User: The target is an RNA binding protein from Liebevirus: MTPAEALADAATTGSTATVIWSPDAPFPVAPRTGTIESLPGVPGGYLVRDLTRGTTFAFDAYDIADVIFE
The starting nanobody, numbered sequentially, is: QVQLVESGGGLVQPGGSLRLSCAASGFTSSFLVIGWFRQDPGKEREFVAALFLFSTDPAYADSVKGRFTISRDNAKNTLYLQMNNPKPEDTAVYYCARGRFVDLNDLAKYIDYWGQGTQVTVSS

A model of the two together, with the target as the first chain:
């Protein structure tokens, strides 16, 4: 399952997932765990609602190396 | 070479108006946020206004709502900030910003490109 397919699945099912950024991303971003939603009007765009940090983080699937469910 | 170049800064009278421009060049990647930040000496950059690719509504800092308007000309790849009724408190260096990530709780944190800045001085 590609990161893009996993993000789409998580957004559809409402599953909690951990998002891990590609080493090629413009910043070292710490993994984020939370619920995944699609960004309206942005194919391939998602957000993760990280309840532990209390943050919402928007990104493109292109920048994701892995998605870990649970 | 990727660049964000601000222009249009200068001295303005309180109650007047000023329009800042930010020309983008050399970008081959997409973005999720473009916007304006400002900075007083010795302080961190402060959010002013942003456009998000995933929303039709601009975001504004409370201190500028109703006075400043952000807009973009996609054909010219240029971002604007219309500053109406500026106050002395709006005196700052204004930076254009572009990012592929957005932390909705700290819009400056993951900005990956910044302009060099343009000074706006509102006379007192």
């Amino acid at each position: 399952m590609t990161p893009a397919e996993a993000l789409a699945d998580a957004a559809t099912t409402g599953s909690t997932a951990t998002v891990i950024w590609s080493p090629d991303a413009p910043f070292p971003v710490a993994p984020r765990t939370g619920t995944i939603e699609s960004l309206p009007g942005v194919p391939g765009g998602y957000l993760v609602r990280d309840l532990t940090r209390g943050t919402t983080f928007a990104f493109d699937a292109y920048d994701i190396a892995d998605v870990i469910f649970e | 070479q990727v660049q964000l170049v601000e222009s249009g800064g200068g001295l303005v009278q309180p109650g007047g108006s000023l329009r800042l421009s930010c020309a983008a060049s050399g970008f081959t990647s997409s973005f999720l946020v473009i916007g304006w930040f400002r900075q007083d000496p010795g302080k961190e950059r402060e959010f002013v206004a942003a456009l998000f690719l995933f929303s039709t509504d601009p975001a504004y800092a409370d201190s500028v709502k109703g006075r400043f308007t952000i807009s973009r000309d996609n054909a010219k790849n240029t971002l604007y900030l219309q500053m109406n009724n500026p106050k002395p408190e709006d005196t700052a260096v204004y930076y254009c910003a572009r990012g592929r990530f957005v932390d909705l709780n700290d819009l400056a944190k993951y900005i990956d490109y910044w302009g060099q800045g343009t000074q706006v001085t509102v006379s007192s």
All structures and effects on binding here come from computation, not experiment.

The first mutant changes binder L to Q at position 104 and Y to E at position 110, both in CDR3. L104 rests on target T56, hydrogen bonding backbone to backbone. Y110 covers target F27, V29 and F57 and hydrogen bonds to R32. How does predicted binding compare with the start?

Model: It is far worse, and no reliable pose emerges. Charged glutamate probably suits that hydrophobic patch poorly, though either mutation could be responsible.

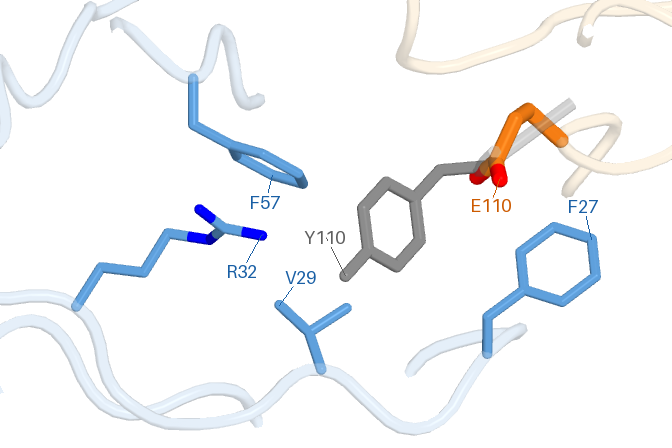
Y to E at position 110 near target F27, V29, R32 and F57, with the old side chain gray, the new orange and the target blue. In every panel, a dashed line is a polar contact in that particular model; only those that persist from model to model count as bonds in the text.

User: Does F to W at position 54 help or harm? This CDR2 residue contacts target L39 and A58.

Model: It helps predicted binding greatly and becomes the current lead. W54 keeps those contacts and adds target P40, so the larger ring probably covers more nonpolar surface. The gain comes despite binder F101 losing target A25, P26 and D63.

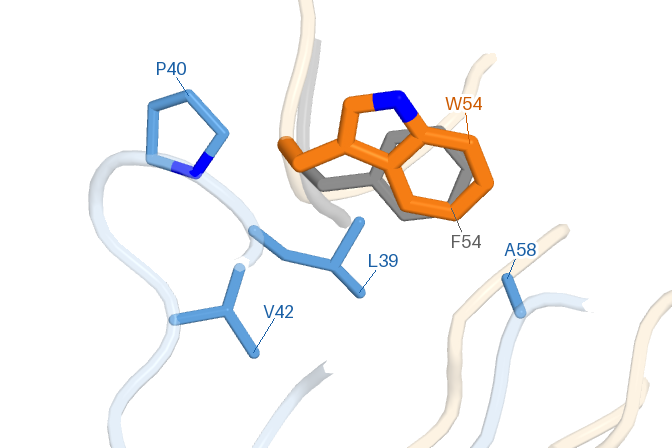
F to W at position 54, with target L39, P40, V42 and A58.

User: Is D to E at position 112, in CDR3 against target F27, an improvement?

Model: No, predicted binding is about the same, so the lead stays. The longer acid also reaches target P26, and binder F101 regains its lost contacts, but these apparently add little.

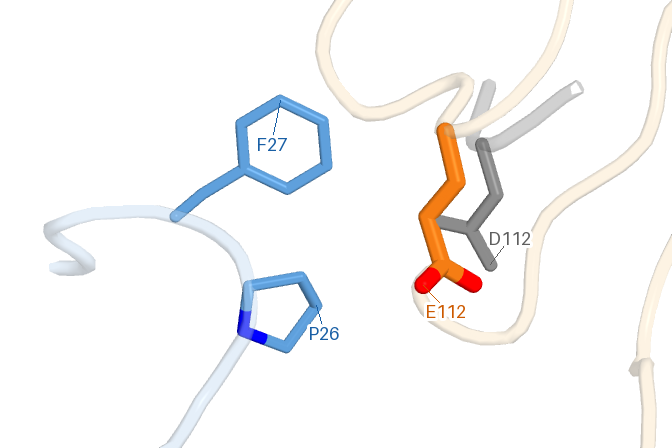
D to E at position 112, with target P26 and F27.

User: Take L to W at position 53 and I to D at position 111. L53 meets target V42, while I111 grazes target F27. How does this compare with the current lead?

Model: Predicted binding is far worse, without a dependable pose. Tryptophan may crowd the site, or aspartate may unsettle CDR3.

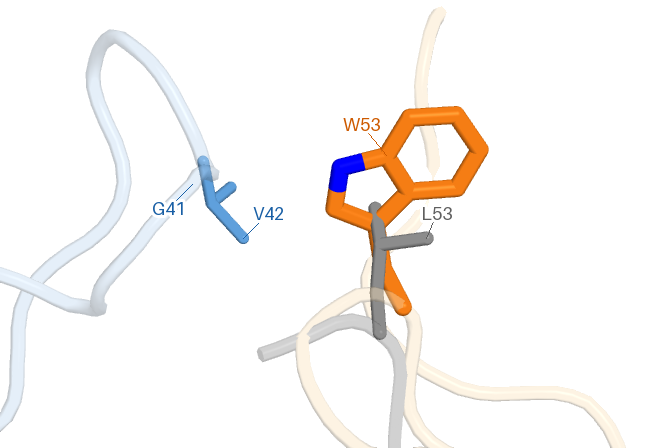
L to W at position 53, with target G41 and V42.

User: Does L to P at position 104, the residue paired with target T56, help or harm?

Model: It harms predicted binding severely. P104 only brushes T56, and both it and binder N105 lose their hydrogen bonds there. Proline lacks a backbone NH, so it likely breaks the pairing with this target strand.

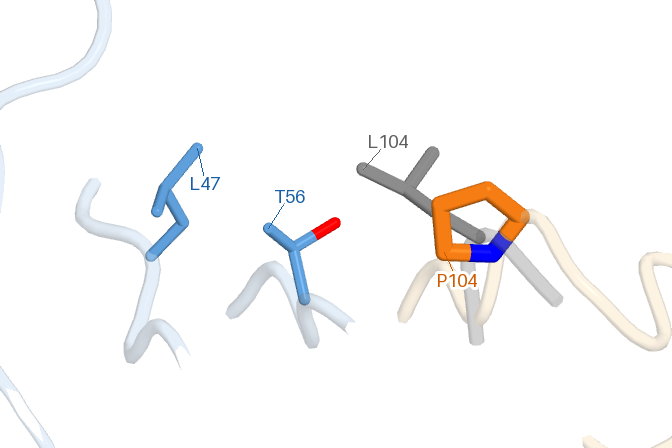
L to P at position 104, with target L47 and T56.

User: Consider N to S at position 105 and Y to T at position 110. N105 hydrogen bonds to the target backbone at G54 and T56, and Y110 lies on target F27 and V29. Is this an improvement?

Model: No, a large predicted regression. S105 makes no lasting contact, and T110 keeps only target F27. Both replacements may be too short.

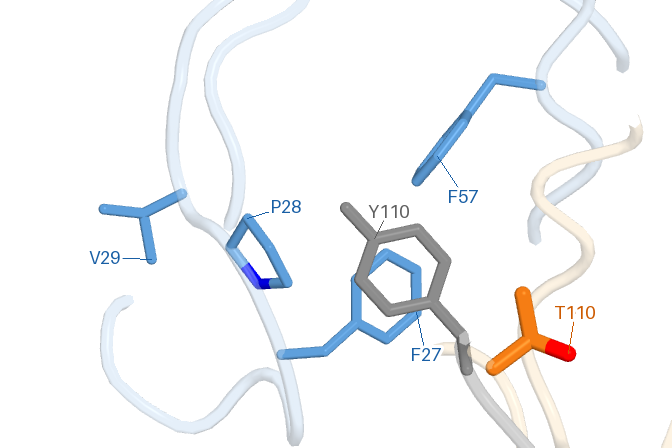
Y to T at position 110, with target F27, P28, V29 and F57.

User: What about V to Y at position 102 with L to H at position 104? They lie against target A58 and T56 respectively, each with a backbone hydrogen bond. How does the mutant compare?

Model: It is predicted to bind far worse. Both bonds survive, but H104 no longer nestles against T56, and binder N105 loses its bond there. Polar histidine may cover that threonine poorly, though tyrosine's bulk could also matter.

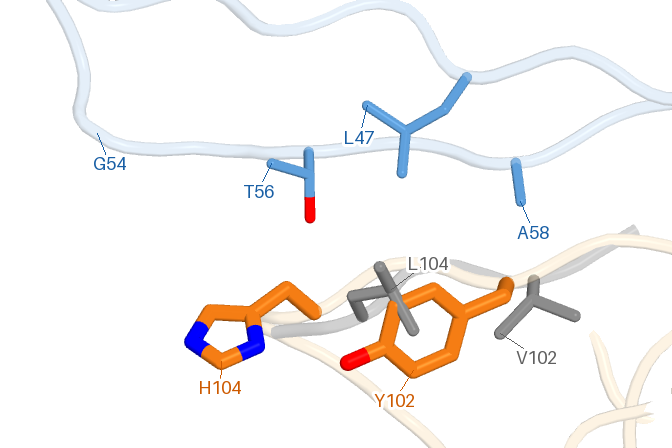
V to Y at position 102 and L to H at position 104, with target L47, G54, T56 and A58.

User: Try F to M at position 101 and N to D at position 105. F101 sits among target W21, V29, F57 and F59, and N105 bonds to the backbone of target G54 and T56. Help or harm?

Model: The pair helps predicted binding and becomes the current lead. M101 gives up target F59 but gains A25, P26 and F27. D105 keeps the T56 bond and meets target T55. Flexible methionine may fit the hydrophobic pocket better, but neither mutation is tested alone.

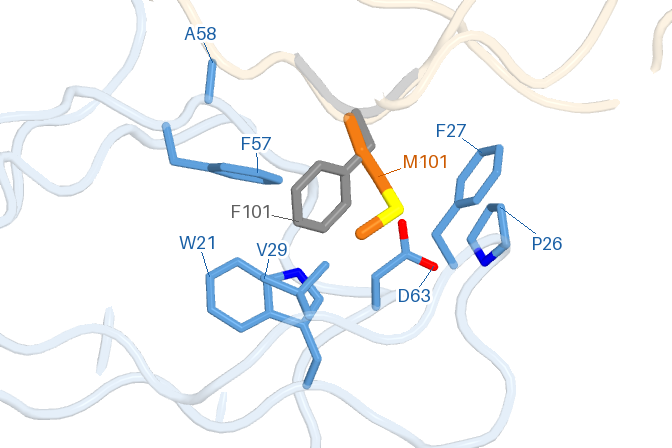
F to M at position 101, with target W21, P26, F27, V29, F57, A58 and D63.

User: Do L to F at position 32 and D to M at position 103 improve things? L32, in CDR1, touches target L39, A58 and F59, and D103 touches target F57.

Model: No, predicted binding falls sharply. F32 adds target V42, G45 and D60, and M103 keeps F57, but binder W54 loses target P40. The ring may displace W54, or the aspartate may be missed. More contacts need not mean a better fit.

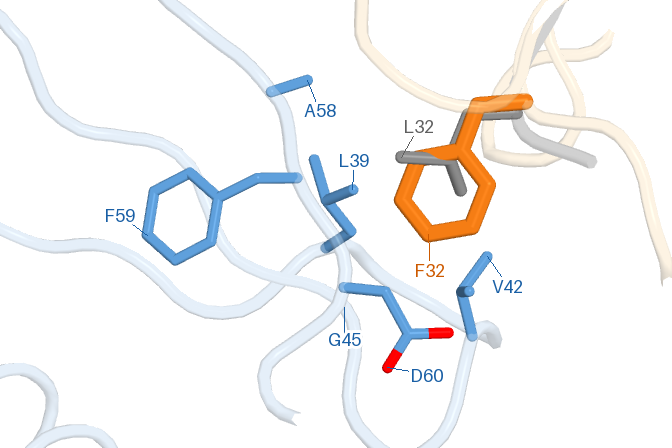
L to F at position 32, with target L39, V42, G45, A58, F59 and D60.

User: How do Y to R at position 110 and I to L at position 111 compare with the lead? Y110 spans target F27, V29 and F57, and I111 skims F27.

Model: Predicted binding is far worse. R110 keeps F27 and bonds to the backbone of target P28 but abandons V29 and F57, while L111 loses steady contact. One hydrogen bond probably cannot replace the ring's coverage.

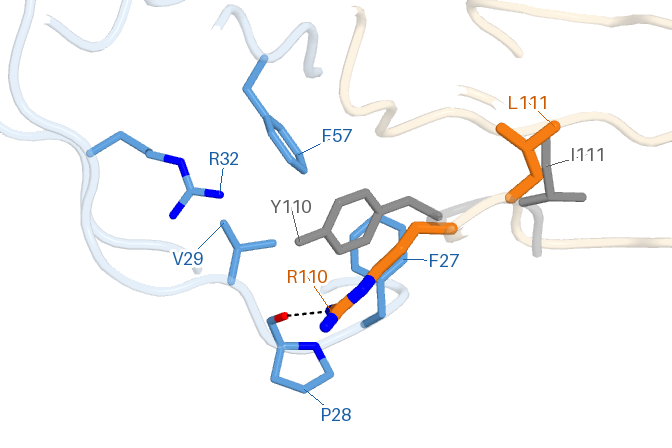
Y to R at position 110 and I to L at position 111, with target F27, P28, V29, R32 and F57.

User: Now take R to K at position 100 with Y to E at position 110. R100 leans on target P26 and forms a salt bridge with D63, and Y110 covers the same hydrophobic patch. Help or harm?

Model: They harm predicted binding badly, leaving no trustworthy pose. E110 appears in both this and the first mutant, making it the likelier cause, so lysine's effect is unclear.

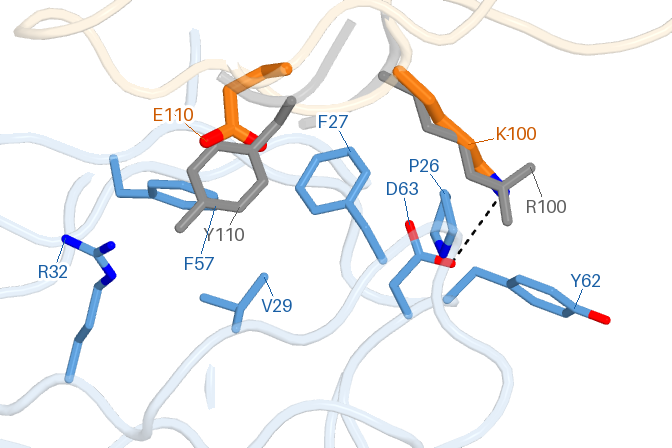
R to K at position 100 and Y to E at position 110, with target P26, F27, V29, R32, F57, Y62 and D63.

User: Is S to L at position 29, a CDR1 residue with no stable target contact, an improvement?

Model: No, predicted binding is essentially unchanged. Leucine finds no partner either, presumably lying too far away.

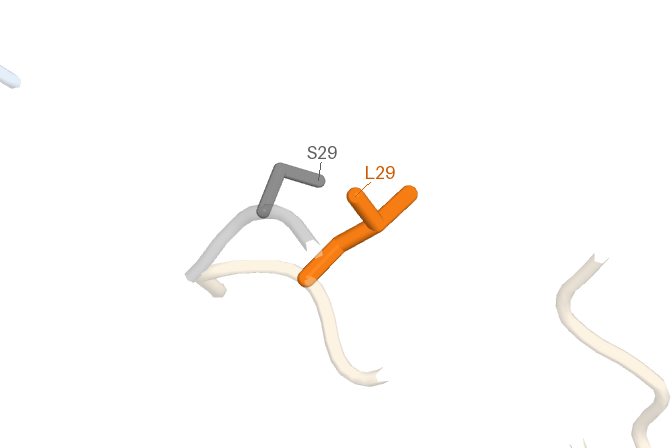
S to L at position 29, with no target residue close enough to draw.

User: How does M to I at position 101 with Y to L at position 110 compare? Both old residues touch target F27, V29 and F57, and M101 also meets W21, A25 and P26.

Model: It is predicted to bind worse. I101 contacts only target W21, P26 and D63, and L110 loses V29. Hydrophobicity alone seems insufficient without the right reach and shape.

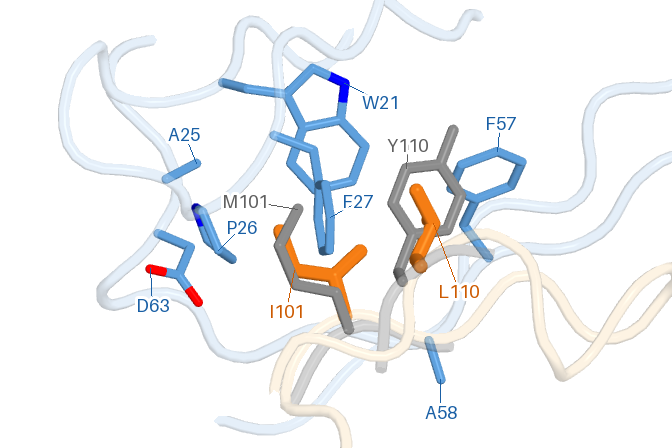
M to I at position 101 and Y to L at position 110, with target W21, A25, P26, F27, F57, A58 and D63.

User: Does S to R at position 30, which lightly touches target D60, help or harm?

Model: Neither, really, in the predictions. R30 forms a salt bridge with D60 and bonds to the backbone of target P43, but such links may barely repay the cost of displacing water.

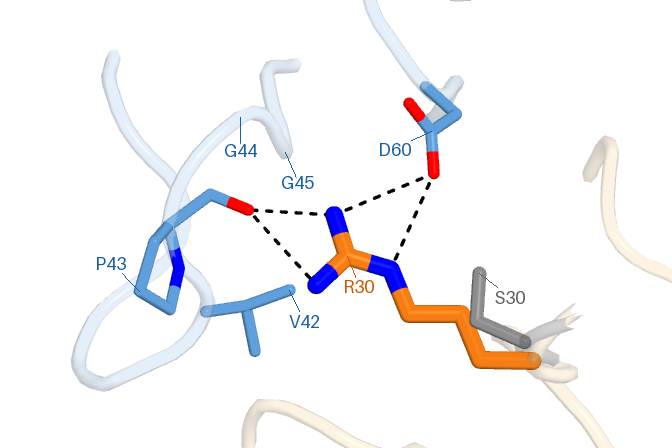
S to R at position 30, with target V42, P43, G44, G45 and D60.

User: Is D to I at position 103 with D to W at position 112 an improvement? The aspartates touch target F57 and F27 respectively.

Model: No, a steep predicted regression, with no convincing pose. Despite their aromatic neighbors, one or both positions may need a polar residue.

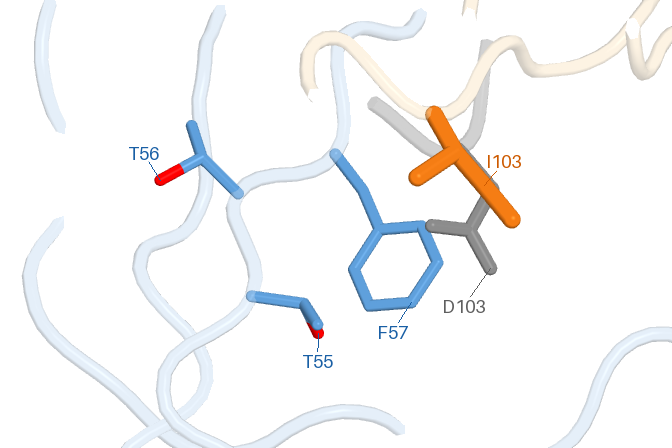
D to I at position 103, with target T55, T56 and F57.

User: Consider S to N at position 30 and L to H at position 32. S30 grazes target D60, and L32 meets target L39, A58 and F59. How does that compare?

Model: Predicted binding is worse. N30 has no steady partner, H32 trades L39 and A58 for D60, and binder W54 loses target P40. As with phenylalanine, a ring at 32 may disturb W54.

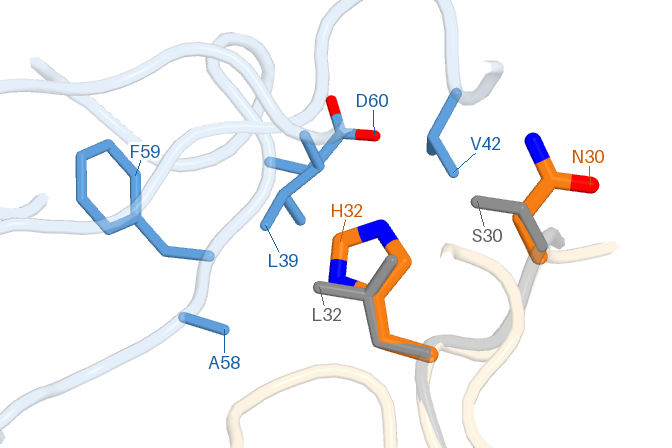
S to N at position 30 and L to H at position 32, with target L39, V42, A58, F59 and D60.

User: Do L to E at position 53 and V to N at position 102 help or harm? L53 touches target V42, and V102 pairs with the backbone of target A58.

Model: They harm predicted binding greatly. Both interactions persist, though binder M101 loses target A25 and V29. The contacts explain little, but polar groups may be costly beside these nonpolar residues.

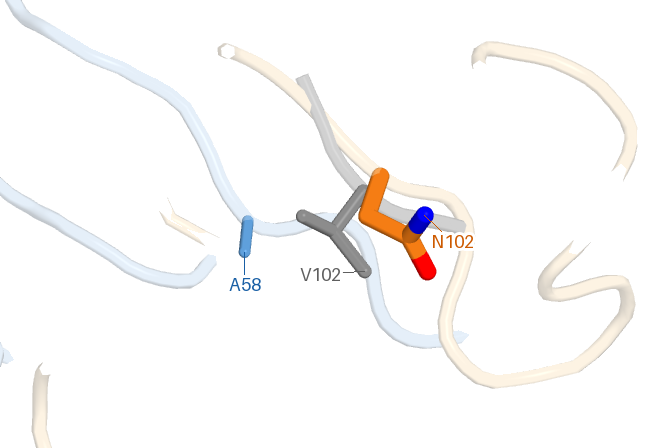
V to N at position 102, with target A58.

User: Is L to F at position 104 with D to E at position 112 an improvement? L104 rests on and bonds to target T56, and D112 touches target F27.

Model: Yes, a predicted improvement, and the new lead. F104 keeps both interactions, and E112 moves to target P26. Binder V102 now lies against target A58, and binder D103 forms a salt bridge with target R32. Since E112 alone changed little in an earlier lead, phenylalanine's broad nonpolar face is the likelier contributor.

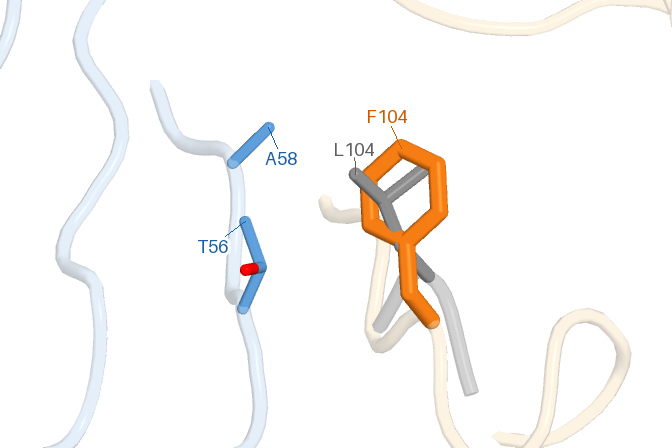
L to F at position 104, with target T56 and A58.

User: Which design is best overall, and what does this target want?

Model: That mutant, carrying W54, M101, F104, D105 and E112, is predicted to bind far better than the start: QVQLVESGGGLVQPGGSLRLSCAASGFTSSFLVIGWFRQDPGKEREFVAALFLWSTDPAYADSVKGRFTISRDNAKNTLYLQMNNPKPEDTAVYYCARGRMVDFDDLAKYIEYWGQGTQVTVSS

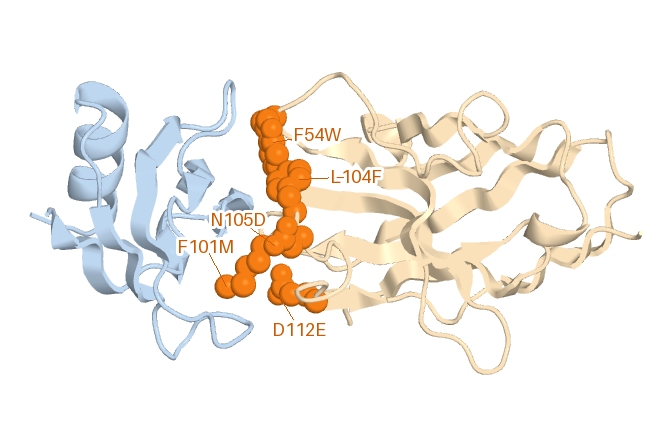
The final complex, with the target pale blue, the binder pale orange and changed side chains as orange spheres.

The predictions favor a CDR3 that pairs with the target strand at T56 and A58, using binder V102 and a large nonpolar residue at 104. They favor binder M101 and Y110 on the patch around target F27, V29 and F57, and W54 with L32 and L53 over target L39, P40 and V42. The clearest single gain is W54. Binder R100 and D103 supply salt bridges to target D63 and R32, while positions 29 and 30 seem tolerant.

The predictions argue against proline at 104 and, less firmly because the mutations came in pairs, against replacing Y110, rings at 32, polar residues at 53, 102 or 104, and hydrophobic ones at 103.